Shaping a minibinder against beetle thioredoxin

The target is thioredoxin from the beetle Callosobruchus maculatus, a member of a family of small redox proteins. The binding site combines loop residues Trp31, Cys32, Val59, Asp60, Ile71 to Met74, Gly91 and Asn92 with helical residues His33, Thr34, Lys37, Val63, Ser66 and Gln67.

Target sequence: MVTPVKGKEELESHLRSAGKKLVVVEFYASWCHTCQKMGQKFEEVKNEFPDVIFLKVDVDENVELSQEYEITNMPTYILFKRNEVVGSFTGNKVETLSKLITQKLLGQN

Starting binder sequence: SAEEVHERMSRLREKIRELALVVIREGDPELRRKARKFLRYMEKAFSSFLRVMHSYADDEDAVEQARDNFLLLVRVASAKYPDVARAMERLARR

Computed backbone of the complex, before any changes:
């Protein structure tokens, strides 16, 4: 199960403790139909990449984070490496997300 | 369905427009200025939604994406202009 995050401080704690591991953060909302369709697929992606840290942020419970990362599409996935944003993806194509994760694990930008 | 999504988002847009226009008409000068910006933002957001509905009505994923994005943009605009959002909420309660 993907770990929910409440607030900016908790997100930053996860990013700091991740070390060199890739962190994938899903921005979602419970009323988002695209997010609901993606949900099971996202859990499958998590199982495909056991060395990647997967987090989720509810935009209604985390307005400050949603504003900071300028979330205007849902779901949005932001990828972090060494505490820096290295990529982002929005939409419902799980294969595209998996490909992006693979690229960032291999060091491709 | 695409028809249901179009109808529901259109109704939401019309309610938002109606309330924002009252704030534009009745608010103090600073609030009126913000309400005009809020309304312009929402008009652009709905236009983007309509383009998807016109071009991709048969693509269920695109329709759902457009719905989700429009609902998100309402929340973004409300957060950007909280005074306007509060004024509209008071009007909606009458």
């Amino acid at each position: 199960m993907v770990t929910p995050v409440k607030g900016k401080e908790e997100l930053e704690s996860h990013l700091r403790s991740a070390g060199k591991k890739l962190v994938v953060v899903e921005f979602y909302a419970s009323w988002c139909h695209t997010c609901q369709k993606m949900g099971q697929k996202f859990e499958e992606v998590k199982n495909e990449f056991p060395d990647v840290i997967f987090l989720k942020v509810d935009v209604d419970e985390n307005v400050e984070l949603s504003q900071e990362y300028e979330i205007t599409n849902m779901p949005t996935y932001i990828l972090f490496k060494r505490n820096e944003v290295v990529g982002s993806f929005t939409g419902n194509k799980v294969e595209t997300l998996s490909k992006l994760i693979t690229q960032k694990l291999l060091g491709q930008n | 369905s695409a028809e249901e999504v179009h109808e529901r988002m259109s109704r939401l847009r019309e309610k938002i427009r109606e309330l924002a226009l009252v704030v534009i008409r009745e608010g103090d000068p600073e609030l009126r200025r913000k309400a005009r910006k809020f309304l312009r933002y929402m008009e652009k957001a709905f236009s983007s939604f309509l383009r998807v509905m016109h071009s991709y009505a048969d693509d269920e994923d695109a329709v759902e994406q457009a719905r989700d994005n429009f609902l998100l943009l309402v929340r973004v605009a409300s957060a950007k202009y909280p005074d306007v959002a509060r004024a509209m909420e008071r009007l909606a309660r009458r």

The binder has 94 residues and meets the target through its third helix. Each step makes a mutation in the parent sequence, meaning the best design so far, and is compared with that parent. All structures and outcomes here are computed predictions, and none has been checked by experiment.

In which direction does Leu71Phe shift affinity for the target? Downward; affinity likely drops. Either side chain at this helix 3 position rests on the target's Trp31, so the ring finds no new partner. Meanwhile the binder's Arg67 moves its hydrogen bond from the target's Trp31 backbone to His33. The bulkier ring may fit less comfortably here, and leucine stays.

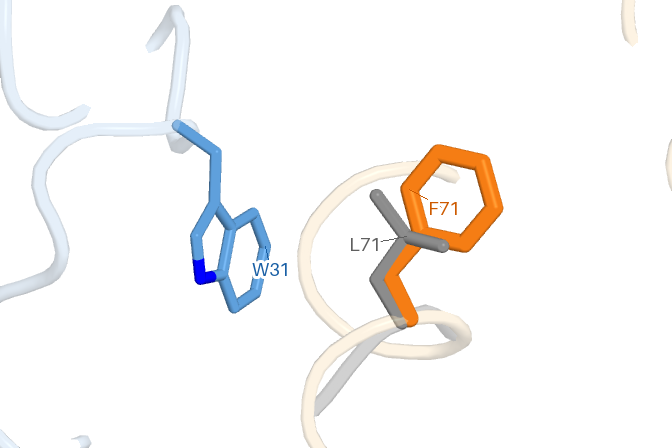
Leu71Phe beside the target's Trp31, with the old side chain in gray, the new one in orange and target residues in blue. Each close-up shows one of several predicted models, with close polar atoms joined by dashes; the text counts only contacts that most of the models share.

Is Glu64Asp predicted to strengthen or weaken binding? It is predicted to strengthen it. The glutamate, early in helix 3, forms a salt bridge with the target's Lys37. Aspartate keeps that bridge and also lies against the target's His33. Being one carbon shorter, it may hold the same charge more snugly against this surface. Asp64 joins the parent sequence.

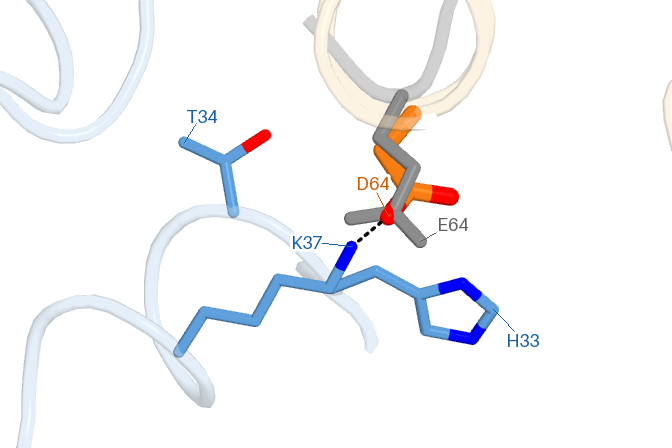
Glu64Asp with the target's His33, Thr34 and Lys37.

Would swapping the parent for the Leu72Met variant improve the design? Yes, a predicted improvement. From the middle of helix 3, leucine contacts the target's Ile71, Thr72, Asn73 and Met74. Methionine gives up Asn73 but reaches Trp31 and Val59. Its flexible, unbranched chain seems to suit this largely hydrophobic patch, even though the binder's Asn69 loses a hydrogen bond to the target's Asn73. Met72 is carried forward.

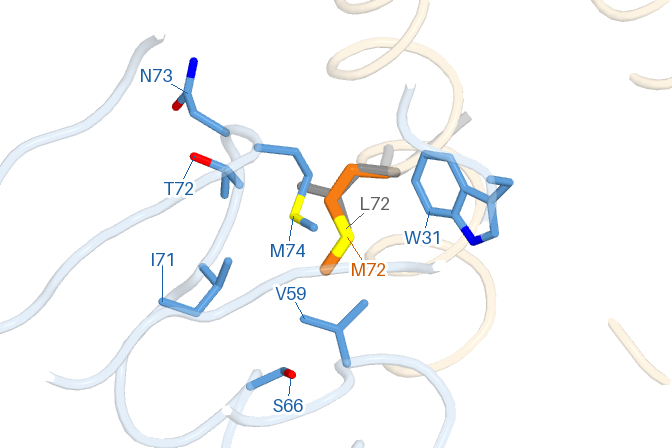
Leu72Met among the target's Trp31, Val59, Ser66 and Ile71 to Met74.

What does Gln65Phe mean for target engagement? Probably much weaker engagement. The glutamine, on helix 3, hydrogen-bonds to the backbone of the target's Met74. Phenylalanine touches the target's Thr34, Asn73, Thr90 and Gly91, but its side chain cannot make that bond, and the binder's Asn69 loses its own bond to the same backbone. The new packing appears a poor trade, so Gln65 remains.

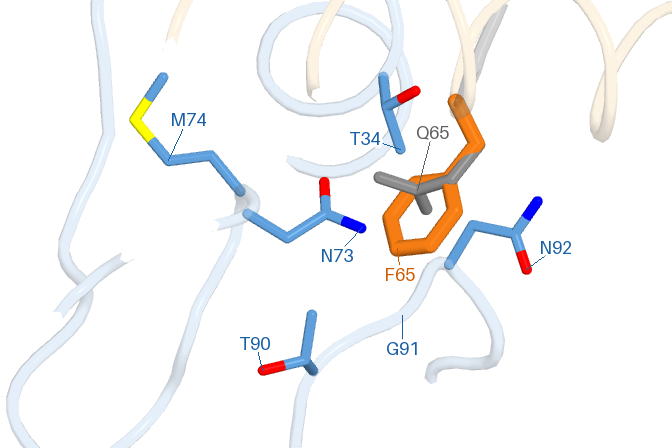
Gln65Phe with the target's Thr34, Asn73, Met74 and Thr90 to Asn92.

Is Met72Gln affinity-enhancing, affinity-reducing or neutral? Strongly affinity-reducing, by prediction. Methionine nestles among the target's Trp31, Val59, Ile71, Thr72 and Met74, whereas the glutamine variant cannot be placed reliably on the target. The side chains are similar in length, which suggests that the trouble lies in burying a polar amide among greasy neighbors. The parent keeps Met72.

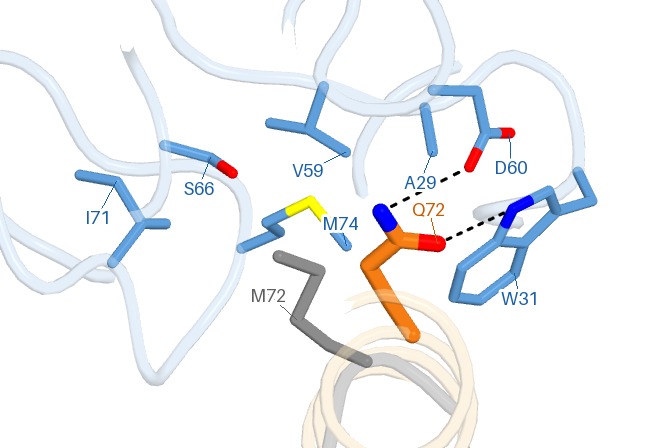
Met72Gln with target residues including Trp31, Val59, Ile71 and Met74.

Which way does Asn69Asp move affinity? Downward; affinity likely falls steeply. This helix 3 asparagine lies against the target's Asn73 and hydrogen-bonds to the Met74 backbone. With aspartate, the binding arrangement becomes uncertain. The shape is nearly the same, but a hydrogen-bond donor is gone and a negative charge has arrived, and either could upset the pairing with the backbone. Asn69 stays.

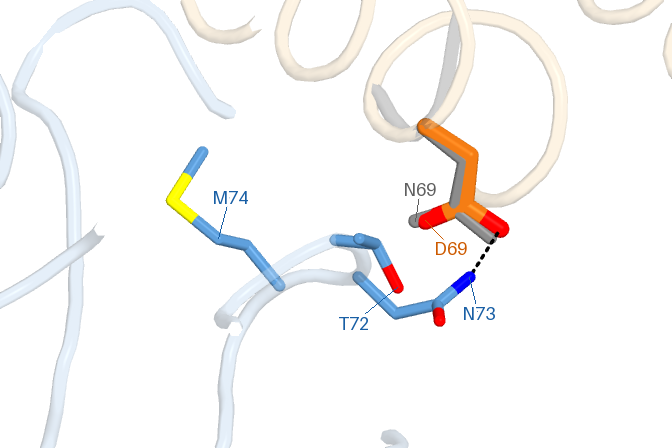
Asn69Asp beside the target's Thr72, Asn73 and Met74.

Should Arg8Glu strengthen or weaken binding? It is predicted to strengthen it. Position 8 is on helix 1, and neither residue makes a lasting contact with the target, so contacts do not explain the gain. Reversing the charge might affect the binder's own helices or its overall electrostatics. Glu8 enters the parent sequence.

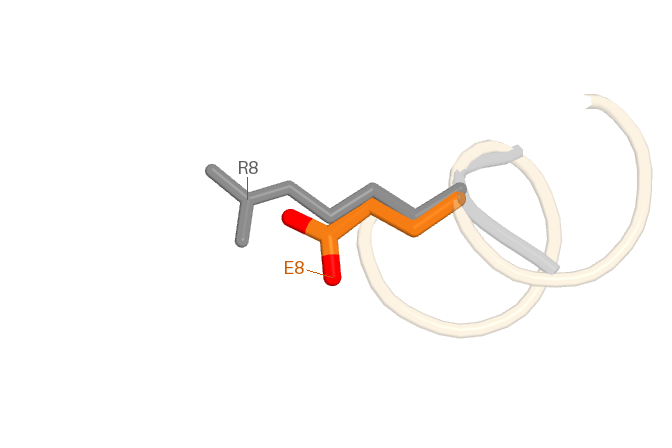
Arg8Glu, with no target residue near enough to be drawn.

Would the Ala45Arg variant make a better binder than the parent? No, a major predicted setback. The alanine sits on helix 2 without steadily touching the target, yet the arginine variant has no dependable bound position. No direct contact accounts for this. One possibility is that a long, charged side chain disturbs how the binder's helices fit together. Ala45 is retained.

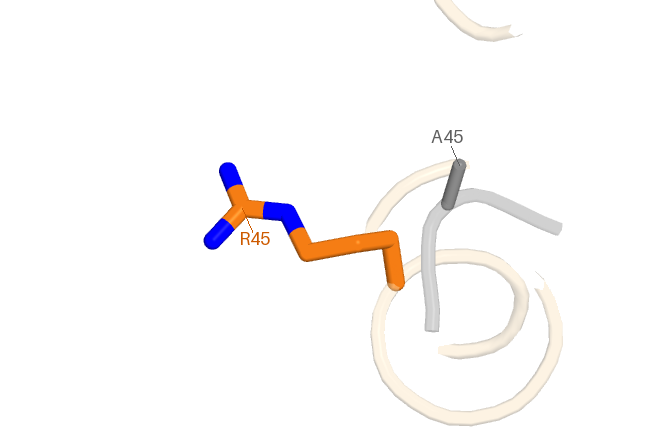
Ala45Arg laid onto the parent's pose, with no target residue near enough to be drawn.

How does Arg75Phe affect engagement? Probably weaker engagement. This helix 3 arginine lies along the target's Trp31 and forms a salt bridge with Asp60. Phenylalanine leaves both for Val59 and Val63. The binder's Asn69 also loses its hold on the target's Asn73 and Met74, and the binder's Met72 slips off Val59. The hydrophobic contacts apparently cannot repay these losses, and Arg75 stays.

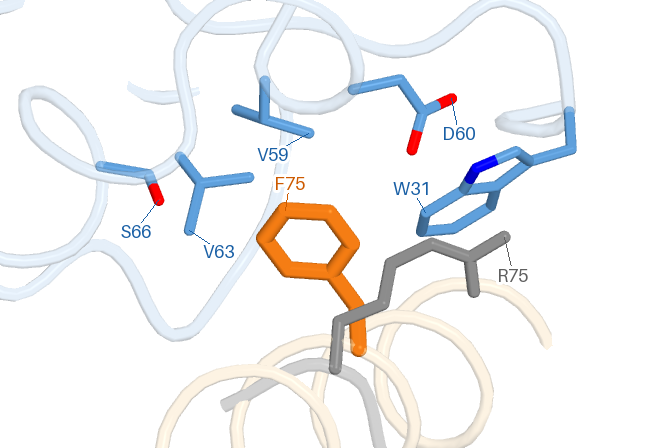
Arg75Phe with the target's Trp31, Val59, Asp60, Val63 and Ser66.

Does Val76Ala enhance affinity, reduce it or leave it alone? It is expected to reduce it greatly. The valine, further along helix 3, leans on the target's Thr72, which alanine no longer steadily reaches. Also lost are the bond from the binder's Asn69 to the target's Met74 backbone and the contact of the binder's Ala79 with the target's Gln67. Valine may help seat the helix, and it is kept.

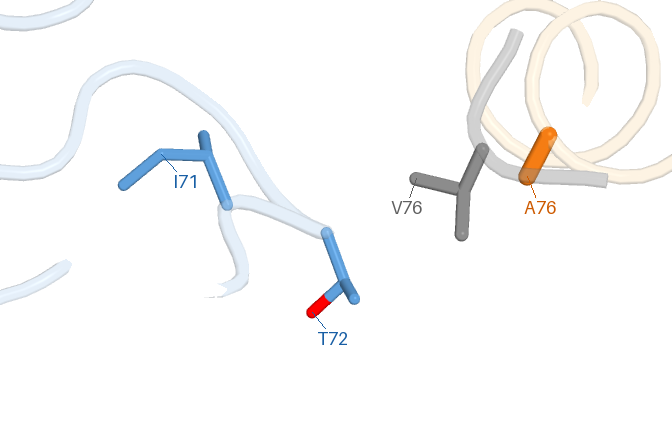
Val76Ala next to the target's Ile71 and Thr72.

In which direction does Arg75Ser shift affinity? Downward; affinity likely drops a long way. Serine only grazes the target's Asp60, with neither arginine's salt bridge nor its contact with Trp31. The binder's Val76 also comes away from the target's Thr72. A small polar group seems to lack both the reach and the charge for this spot, so the parent is unchanged.

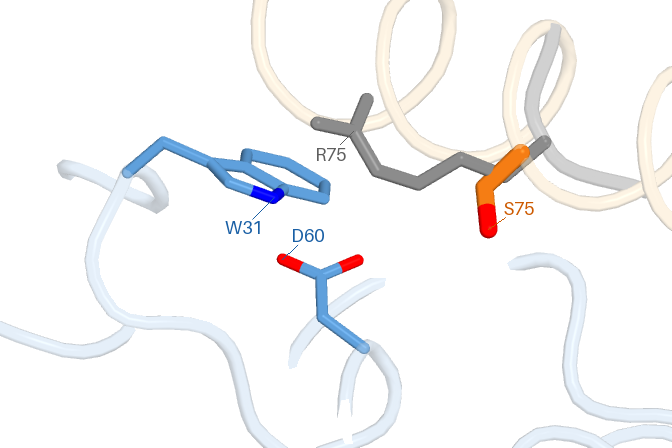
Arg75Ser with the target's Trp31 and Asp60.

Is Arg67Tyr predicted to tighten or loosen binding? To loosen it considerably. This helix 3 arginine hydrogen-bonds to the backbone of the target's Trp31 and rests against His33. The tyrosine variant yields no trustworthy complex. A stiff ring probably cannot follow the path that lets a flexible arginine do both jobs. Arg67 remains.

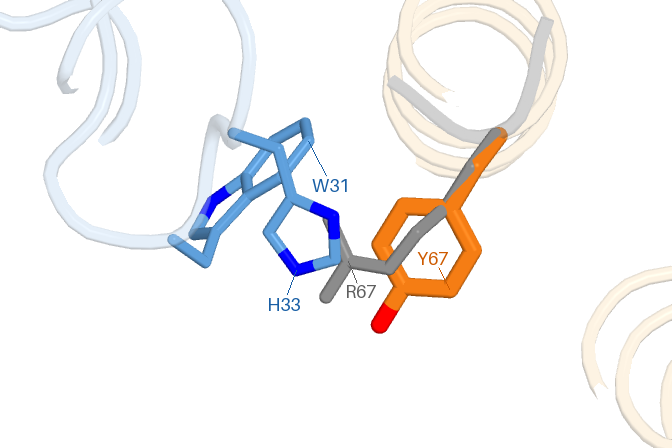
Arg67Tyr beside the target's Trp31 and His33.

Would adopting Asp68Tyr improve on the parent? No, a large predicted setback. The aspartate, on helix 3, sits against the target's Cys32 and His33 and hydrogen-bonds to the backbones of His33 and Thr34 and to the Thr34 side chain. With tyrosine, no convincing binding mode emerges. Backbone NH groups at the start of a helix welcome a compact carboxylate, which a bulky ring is unlikely to replace. Asp68 stays.

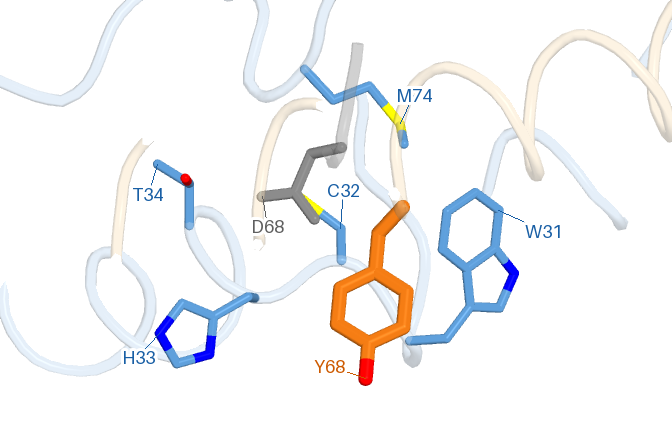
Asp68Tyr with the target's Trp31 to Thr34 and Met74.

What follows from Arg75Tyr for engagement? Probably far weaker engagement. Tyrosine contacts the target's Val59, Val63 and Ser66, hydrogen-bonding to Ser66 and the Val59 backbone, but abandons Trp31 and Asp60. As with phenylalanine, the binder's Asn69 lets go of the target's Asn73 and Met74, and the binder's Met72 leaves Val59. Even new hydrogen bonds seem unable to compensate, and arginine is kept.

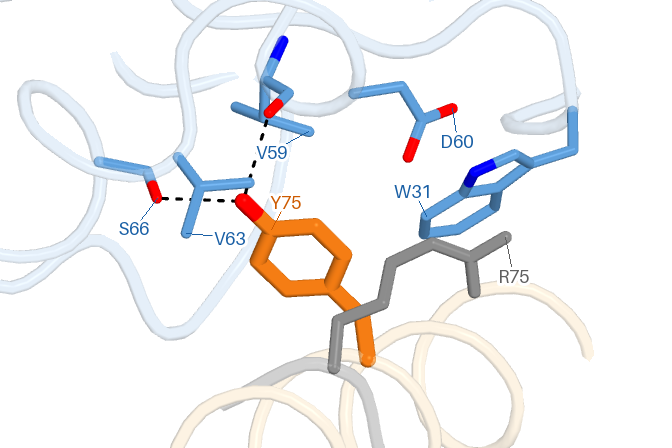
Arg75Tyr with the target's Trp31, Val59, Asp60, Val63 and Ser66.

Is Gln65Phe enhancing, reducing or neutral now that the parent carries Glu8? It is predicted to reduce affinity. The ring again exchanges glutamine's bond to the target's Met74 backbone for packing on Thr34, Asn73, Thr90 and Gly91. The binder's Asn69 switches its bond from the target's Met74 backbone to that of Thr72, while the binder's Val76 loses contact with Thr72. Both attempts point to the value of bonding to Met74, and Gln65 stays.

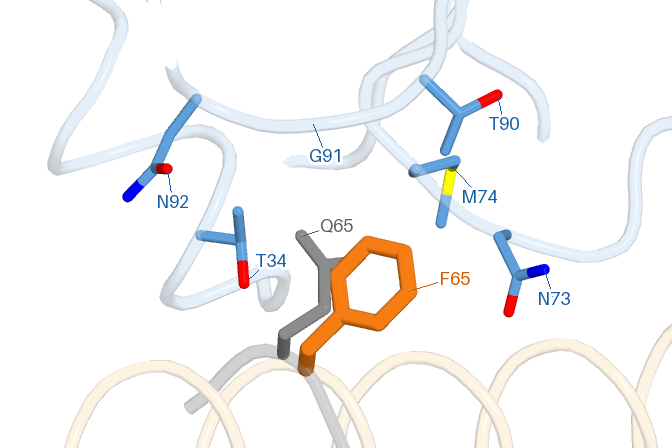
Gln65Phe near the target's Thr34, Asn73, Met74 and Thr90 to Asn92.

Which way does Ser78Gly move affinity? Neither way; affinity is likely about the same. Although position 78 is on helix 3, neither serine nor glycine makes a steady contact with the target. Glycine often destabilizes helices, but no clear cost appears here. The parent keeps Ser78.

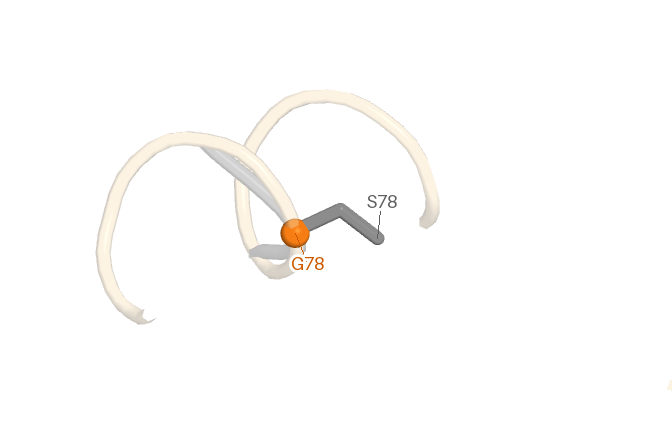
Ser78Gly, with no target residue near enough to be drawn.

Does Leu71Phe strengthen or weaken binding in a parent with Glu8, Asp64 and Met72? It is predicted to weaken it greatly. Phenylalanine rests on the target's Trp31 as leucine does, but the binder's Asn69, Val76 and Ala79 lose their respective links to the target's Met74 backbone, Thr72 and Gln67. The larger ring may nudge the helix out of place. Leu71 remains.

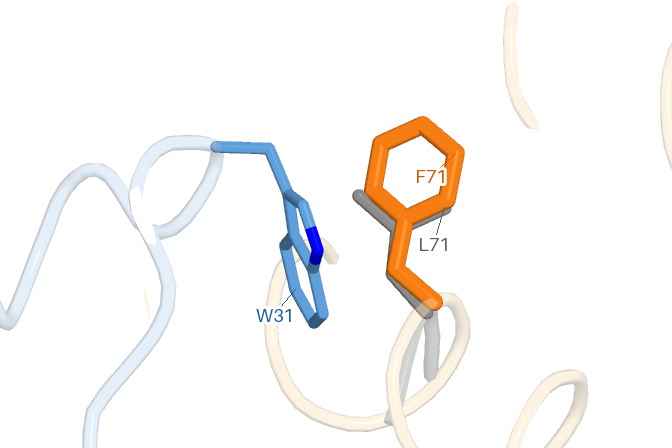
Leu71Phe against the target's Trp31.

Would the Val76Arg variant be an upgrade on the parent? No, a severe predicted setback. Arginine trades valine's contact with the target's Thr72 for a hydrogen bond to the target's Ile71 backbone. The binder's Met72 and Leu73 also leave Thr72, and its Asn69 loses the bond to the target's Met74. Taken with alanine, this suggests that the position suits a medium-sized nonpolar side chain. Val76 is kept.

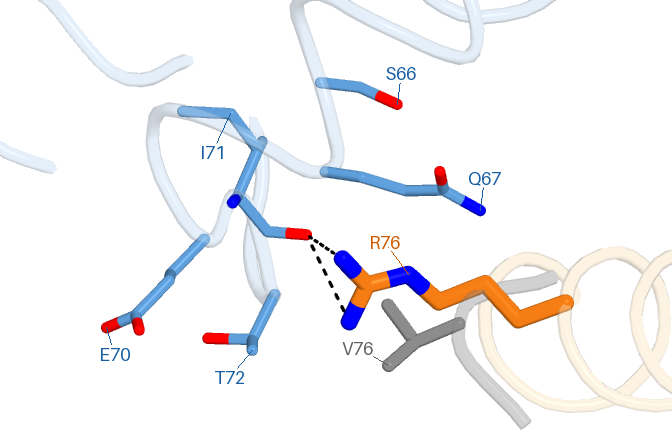
Val76Arg with the target's Ser66, Gln67, Glu70, Ile71 and Thr72.

The best design overall carries Arg8Glu/Glu64Asp/Leu72Met. It is predicted to bind far better than the starting design, and its interface is modelled with confidence.

Final binder sequence: SAEEVHEEMSRLREKIRELALVVIREGDPELRRKARKFLRYMEKAFSSFLRVMHSYADDEDAVDQARDNFLMLVRVASAKYPDVARAMERLARR

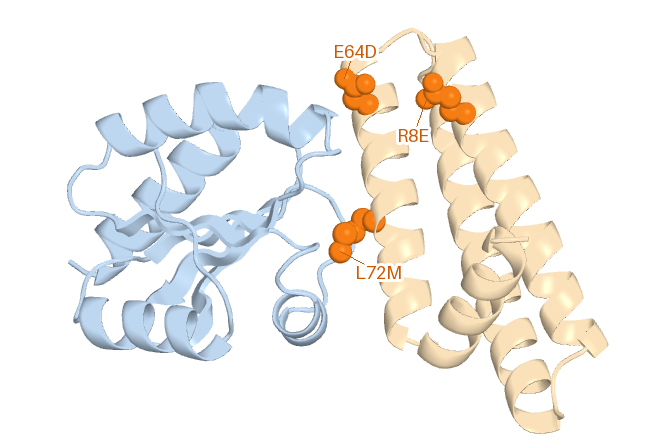
The final complex, with the target in pale blue, the binder in pale orange and the side chains of Arg8Glu/Glu64Asp/Leu72Met as orange spheres.

Against this target, the predictions favor a helix with a hydrophobic center and closely matched polar contacts around it. At the center, they favor a flexible, nonpolar methionine at binder position 72, leucine at 71 against the target's Trp31, and valine at 76 against the target's Thr72. The binder's Leu73 and Ala79 add packing, although neither was varied.

Among the binder's polar residues, the predictions favor Asp68 at the target's His33 and Thr34, and the neutral amides Gln65 and Asn69 at the Met74 backbone. They favor arginine at binder positions 67 and 75, the first for the target's Trp31 backbone and His33, the second for Trp31 and Asp60. A short acid at binder position 64 joins the binder's Asp61 in pairing with the target's Lys37. Away from the interface, glutamate is preferred to arginine at 8, and alanine to arginine at 45.

The predictions disfavor aromatic rings at binder positions 65, 67, 68, 71 and 75, a polar amide at 72, an acid at 69, serine at 75, and a much smaller or a long, charged residue at 76. New contacts are best judged by what they displace, since many of the variants predicted to bind more weakly lose the bond between the binder's Asn69 and the target's Met74 backbone.